# Designing a minibinder for an aromatic, charged site on TTHA0372

A surface that mixes aromatic rings with charged groups poses a chemical problem: a binder must cover the rings while leaving the charges access to water or polar partners. This site on the UPF0102 protein TTHA0372, from Thermaceae, combined phenylalanines and a proline with arginines and an aspartate. All structures were modeled, and the effects on binding are estimates that no experiment has tested.

Target sequence: MGALRGRWAEEEALRFLLGKGYRLLWRNRRTPFGEVDLFMEKDGVYVVVEVKQRASARFGAPLEAITPGKVRRLLQSARFLLGRDDLPVRLEAVLVHGTPKDFRLEHLVLEL

Starting minibinder: MKLTMKQAPILGYNLRRADAKYPGFFREFAEKQGFSDEDIETFKNFLDFFKENPDEFPPDGEPLEFSSREDALDKLSDLLDEFLNQ

The two are predicted to dock like this:
């Protein structure tokens, strides 16, 4: 219960993606390269999903704070979790704007 | 270093086990093998990870066993050589 109050945005992102037919493999999984928020699968493709919580409900803001270094560490984390380097991995983000009672989601596919 | 994401965790796991048993082991091994600064950073991340998560990623088969510091150096050098000569 207490952990869910601190992670409401992640819960909403997960529910949203499950509703879009994504399948959850791991959640909040630590690796030598960092933590993966959601590691999922969709249509035979592995997907690392970064969940970003924004205090503002401002629509259309550019994706922020996912640096080239972060992209590299997310890919390394995915490969670590899969135990191989030769599978395609897609990076996505879910931006959760607002509060638990009044929020909006923005779902983005990140170019690698 | 040219280790795959299948090989590197196996080496890192066993390096962590040796380092836990023999103080200063990782530094000595890294120096003897000529690890780059990037390799040192990578394997420090593995050591920290396996220290904090001892059951999180067991390798296939049984973990290596060491009878002495010298035995650990030999076995892990052999393991690294095996991986690099795939």

Replacements were made in the binder, and each trial was compared with the parent sequence, the best design up to that point.

## Trial 1

Met5Pro + Pro9Met altered a loop methionine that touched target Phe33, Arg79 and Phe80, and a helix 1 proline beside Phe80. Predicted affinity fell sharply. Met9 still reached Phe80, but Pro5 contacted Arg79 and the target's Gly83–Asp85 loop instead of the rings. It also lacked Met5's backbone hydrogen bond to Asp85, plausibly because proline has no amide hydrogen.

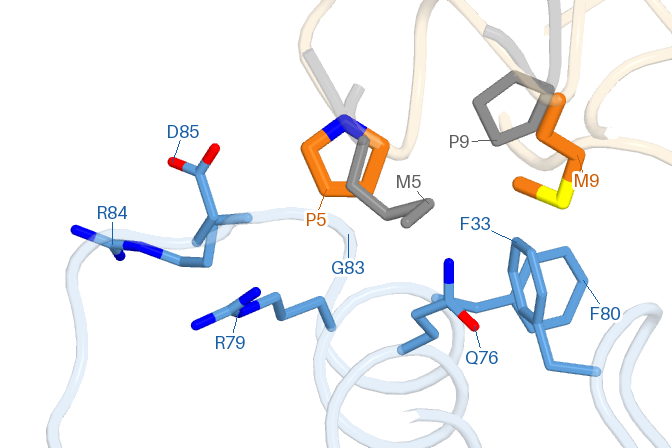
Met5Pro + Pro9Met near target Phe33, Arg79, Phe80 and Asp85, with old side chains gray, new ones orange and target residues blue. Dashes in these pictures mark polar contacts in a single prediction; some don't hold up in repeat predictions, and the text doesn't count them.

## Trial 2

Met5Glu + Phe46Ile changed both the loop methionine and a helix 3 ring that lay against target Pro32, Phe33 and Phe80. The pair was computed to be strongly unfavorable, and no reliable complex emerged. A carboxylate beside the target's rings and a smaller, branched side chain at 46 could each have contributed.

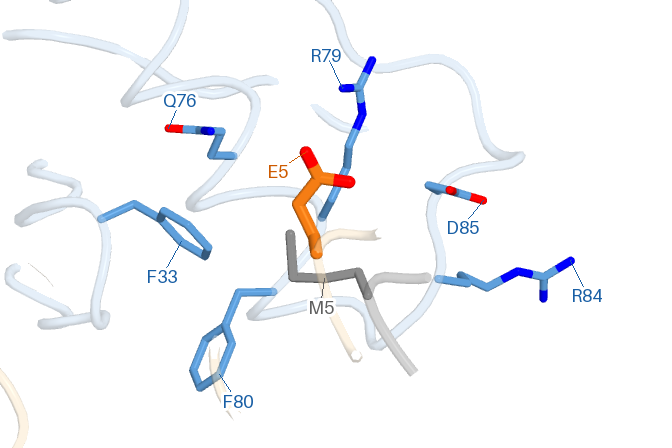
Met5Glu with target Phe33, Arg79, Phe80 and Asp85.

## Trial 3

Phe46Leu + Glu56Asp replaced the same ring and shortened a loop glutamate that formed a salt bridge with target Arg29. This was expected to reduce affinity. Leu46 retained only Pro32, and Asp56 had no lasting partner, suggesting that both side chains were too short.

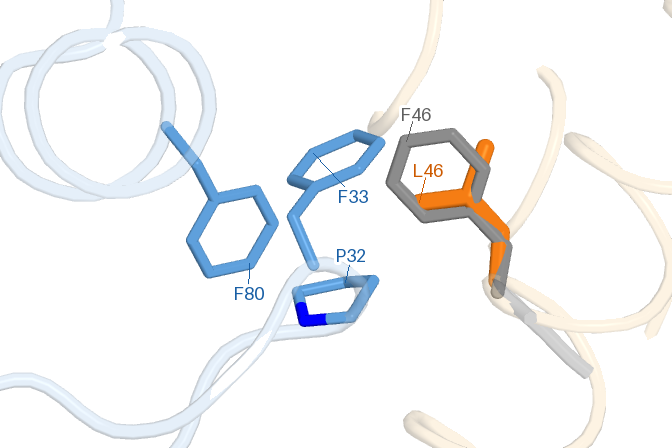
Phe46Leu with target Pro32, Phe33 and Phe80.

## Trial 4

Asn45Gly + Phe49Tyr acted on helix 3, where Asn45 touched target Pro32 and Phe49 spanned Arg30, Thr31, Pro32 and Phe80. The variant was predicted to bind more tightly and became the parent sequence. Tyr49 kept those partners, Gly45 only grazed Pro32, and binder Thr42 gained contact with Phe33. Removing the asparagine side chain may have let the helix settle closer, although the two replacements were not separated.

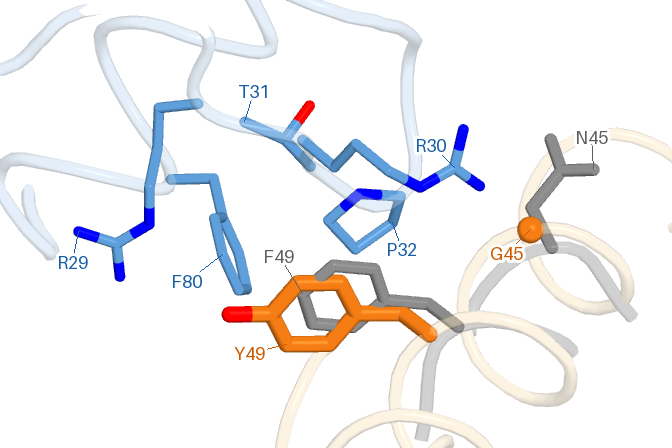
Asn45Gly + Phe49Tyr with target Arg30, Thr31, Pro32 and Phe80.

## Trial 5

Met5Gln + Phe46Met revisited the two binder residues that shared target Phe33 and Phe80; Met5 now also reached Arg84. Predicted affinity dropped steeply. Gln5 added a hydrogen bond to the Gly83 backbone but left Phe33, and Met46 left Phe80.

The binder shifted: its Ala8 and Pro9 met Phe33, and Pro9 also met Pro32, while Thr42 lost Phe33 and Tyr49 lost Phe80. The new contacts apparently could not compensate for the disturbed packing.

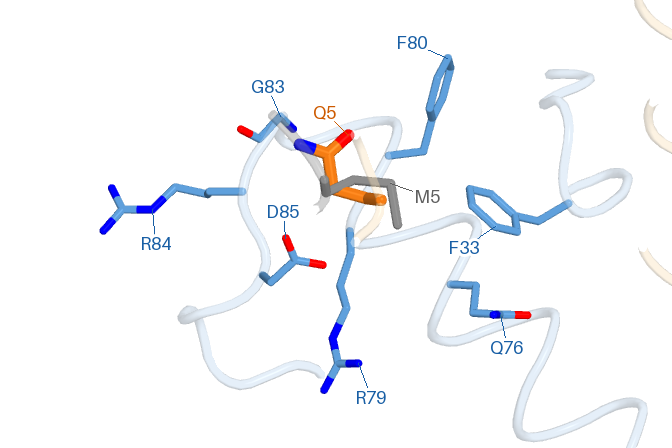
Met5Gln with target Phe33, Phe80, Gly83 and Asp85.

## Trial 6

Met5Lys + Tyr49Phe put a charge in place of the methionine beside the target's rings and removed the hydroxyl from the tyrosine over target Arg30–Pro32 and Phe80. Much weaker binding was predicted, with no dependable placement of the binder. Lysine may have been poorly suited to a position near Arg79 and Arg84.

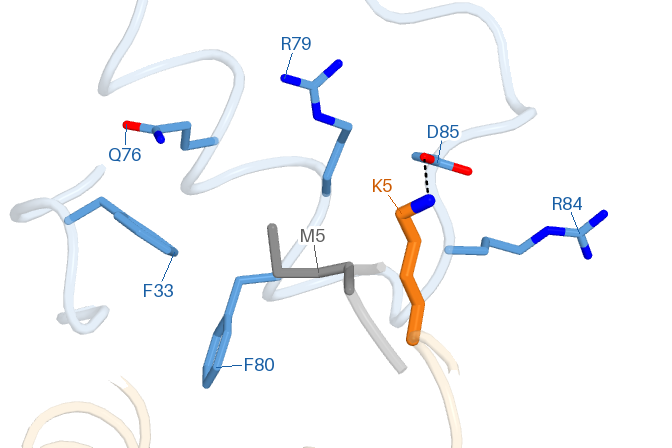
Met5Lys with target Phe33, Arg79, Phe80 and Arg84.

## Trial 7

Ala8Gln + Arg27Glu + Asp60Gly changed residues in helix 1, helix 2 and a loop, none in steady contact with the target. The combination was expected to enhance affinity and was carried forward as the parent sequence. Gln8 brushed target Phe33, while Glu27 and Gly60 remained off the interface. So light a contact did not explain the gain, and no single replacement could be credited.

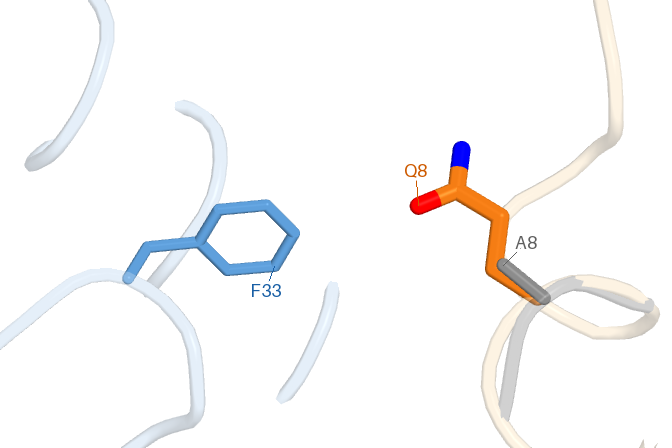
Ala8Gln with target Phe33.

## Trial 8

Tyr22Phe + Tyr49Phe removed hydroxyls from a loop tyrosine with no stable target contact and from the tyrosine over target Arg30–Pro32 and Phe80. The result was computed to be highly unfavorable. Phe49 kept the same partners and Phe22 gained none, leaving the loss unexplained.

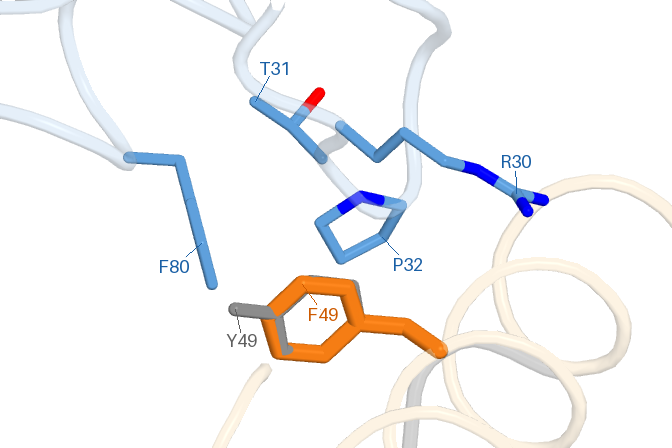
Tyr49Phe with target Arg30, Thr31, Pro32 and Phe80.

## Trial 9

Tyr49Phe + Lys75Gln paired the same ring replacement with a change in helix 4, where the lysine had no regular target partner. Predicted affinity again fell substantially. Phe49 lost target Arg30, binder Met5 lost Arg84, and Gln75 stayed off the interface. A looser fit along the site's edges may have contributed.

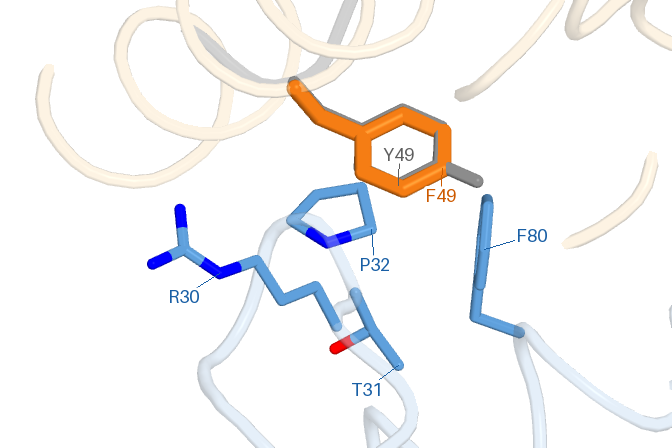
Tyr49Phe with target Arg30, Thr31, Pro32 and Phe80.

## Trial 10

Leu47Ile + Tyr49Phe + Glu70Gln combined the ring replacement with changes in helices 3 and 4, at residues that did not steadily touch the target. Predicted affinity was essentially unchanged, and the parent sequence was retained. Ile47 and Gln70 gained no partners. Phe49 again lost target Arg30, so that loss alone was unlikely to explain the previous trial.

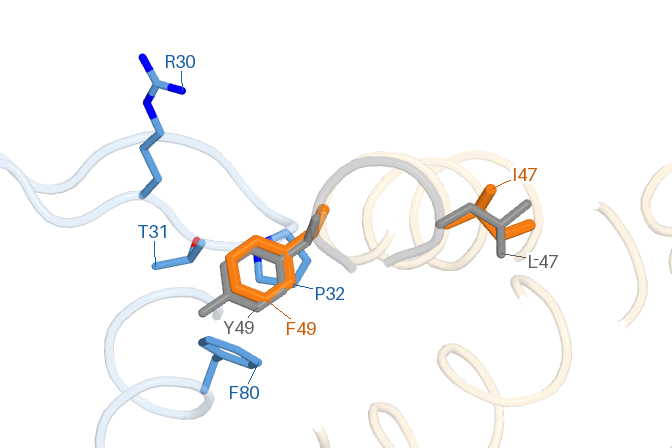
Leu47Ile + Tyr49Phe with target Arg30, Thr31, Pro32 and Phe80.

## Trial 11

Lys6Leu + Phe46Arg + Glu52Lys altered a loop lysine that skimmed target Gly83, the ring against Pro32, Phe33 and Phe80, and a helix 3 glutamate salt-bridged to Arg30. The set was expected to reduce affinity greatly, and the binder's position was uncertain. Arg46 would bring charge into a nonpolar cluster, and Lys52 could repel Arg30.

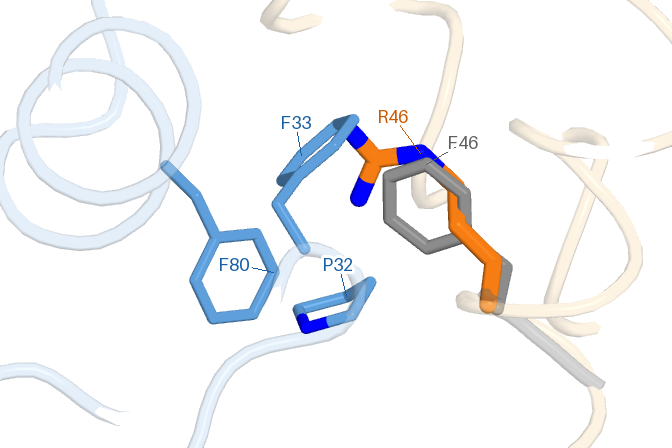
Phe46Arg, overlaid on the parent's pose, with target Pro32, Phe33 and Phe80.

## Trial 12

Met5Glu + Tyr49Phe changed two binder residues that both touched target Phe80. The variant was predicted to bind far more weakly and had no convincing bound arrangement. Since Phe49 had been tolerated in trial 10, glutamate was the likelier cause, perhaps because it is costly to strip of water beside aromatic rings.

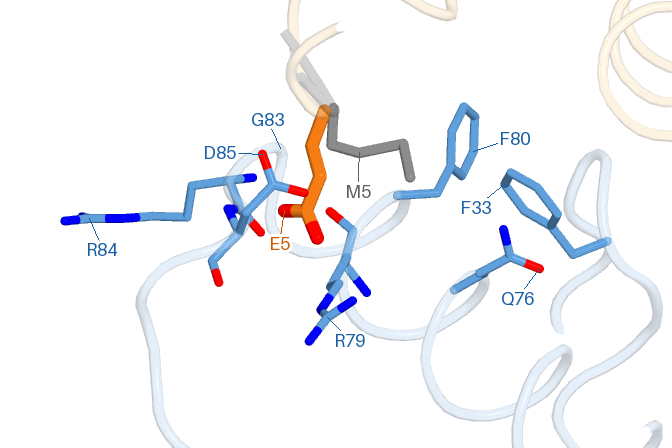
Met5Glu, overlaid on the parent's pose, with target Phe33, Arg79, Phe80 and Asp85.

## Trial 13

Pro9Ile + Tyr49Phe replaced the proline beside target Phe80 and the tyrosine over Arg30–Pro32 and Phe80. The computed effect was about neutral, so the parent sequence stayed. Both new residues kept their predecessors' partners, suggesting that position 9 could accept another nonpolar side chain.

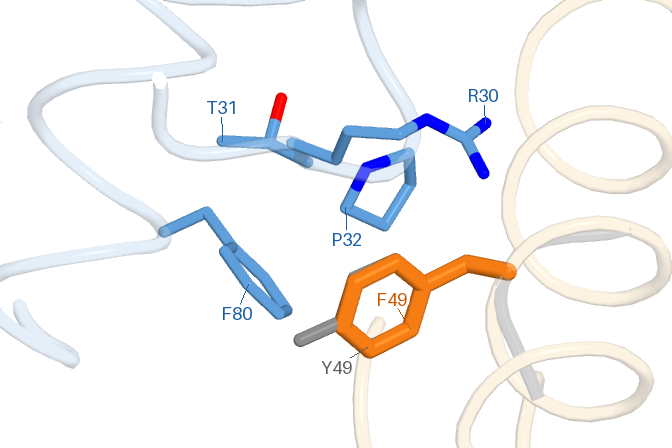
Tyr49Phe with target Arg30, Thr31, Pro32 and Phe80.

## Trial 14

Tyr49Phe + Glu52Lys changed the ring and the carboxylate that both engaged target Arg30. A large fall in affinity was predicted, and the modeled complex was unreliable. Reversing the salt bridge's negative charge was a plausible cause, although the mixed results with Phe49 left room for doubt.

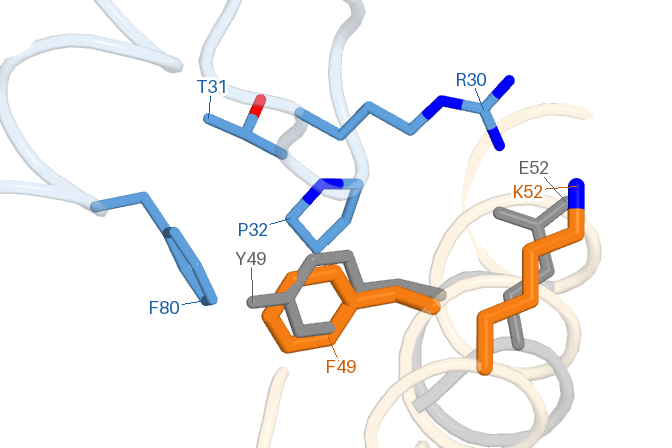
Tyr49Phe + Glu52Lys with target Arg30, Thr31, Pro32 and Phe80.

## Trial 15

Phe46Leu + Glu52Met put aliphatic side chains in place of the ring beside target Phe33 and Phe80 and the charge paired with Arg30. This was computed to be very unfavorable, with no well-defined binding mode. Leucine's shorter reach and the removal of the carboxylate probably both mattered.

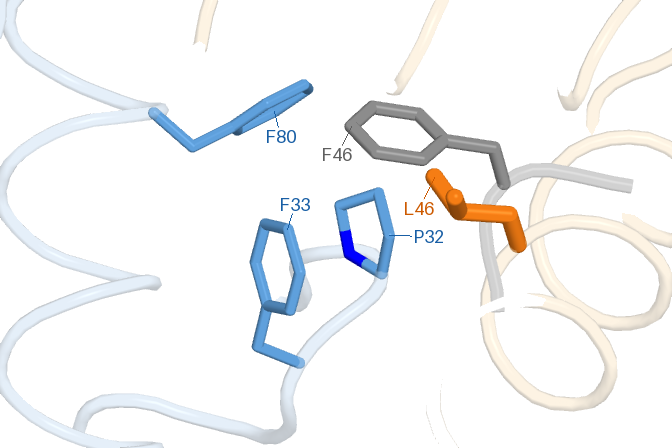
Phe46Leu with target Pro32, Phe33 and Phe80.

## Trial 16

Thr42Ala + Tyr49Ala trimmed the helix 3 residues that touched target Phe33 and covered Arg30–Pro32 and Phe80, respectively. Predicted affinity declined steeply, and the binder could not be placed with confidence. Alanine's methyl group presumably covered too little of this surface.

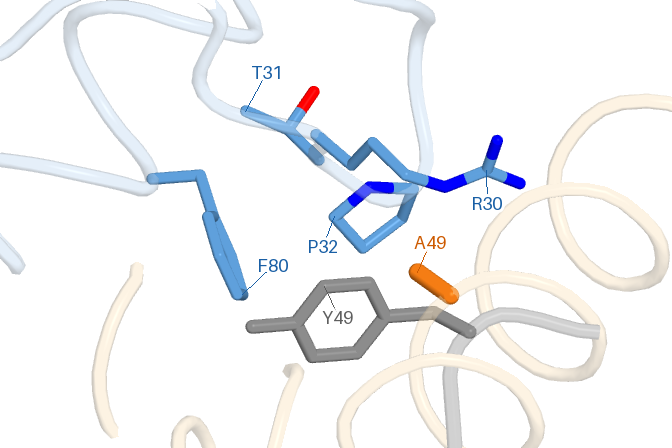
Tyr49Ala, overlaid on the parent's pose, with target Arg30, Thr31, Pro32 and Phe80.

## The final design

The best design came from trial 7 and carried Ala8Gln + Arg27Glu + Asn45Gly + Phe49Tyr + Asp60Gly. It was predicted to bind far more tightly than the starting design, through a confidently modeled interface.

Final sequence: MKLTMKQQPILGYNLRRADAKYPGFFEEFAEKQGFSDEDIETFKGFLDYFKENPDEFPPGGEPLEFSSREDALDKLSDLLDEFLNQ

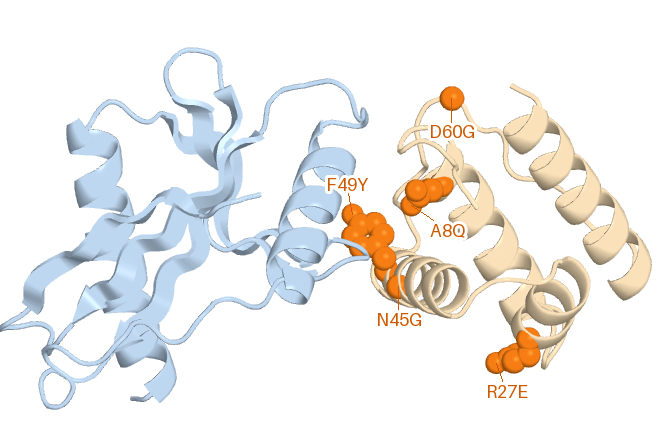
The final complex, with the target pale blue, the binder pale orange and side chains that differ from the start as orange spheres.

## What the predictions favored

The predictions favored nonpolar coverage of target Pro32, Phe33 and Phe80, with polar contacts around it. At binder position 5, that meant a flexible methionine, reaching both rings while its backbone hydrogen-bonded to target Asp85. Position 46 favored phenylalanine, which spanned the whole cluster. Position 49 favored an aromatic ring over Arg30–Pro32 and Phe80, with tyrosine the safer choice and phenylalanine tolerated in some combinations. Position 52 favored glutamate opposite Arg30.

Smaller contacts completed the interface: binder Thr42 against Phe33, and proline or isoleucine at 9 against Phe80. Gly45 and Gln8 accompanied predicted gains, but like every replacement here, they were tried only in combination.

The predictions argued against charge, glutamine or proline at 5, a nonaromatic side chain at 46, alanine at 42 and 49 together, and loss of the negative charge at 52.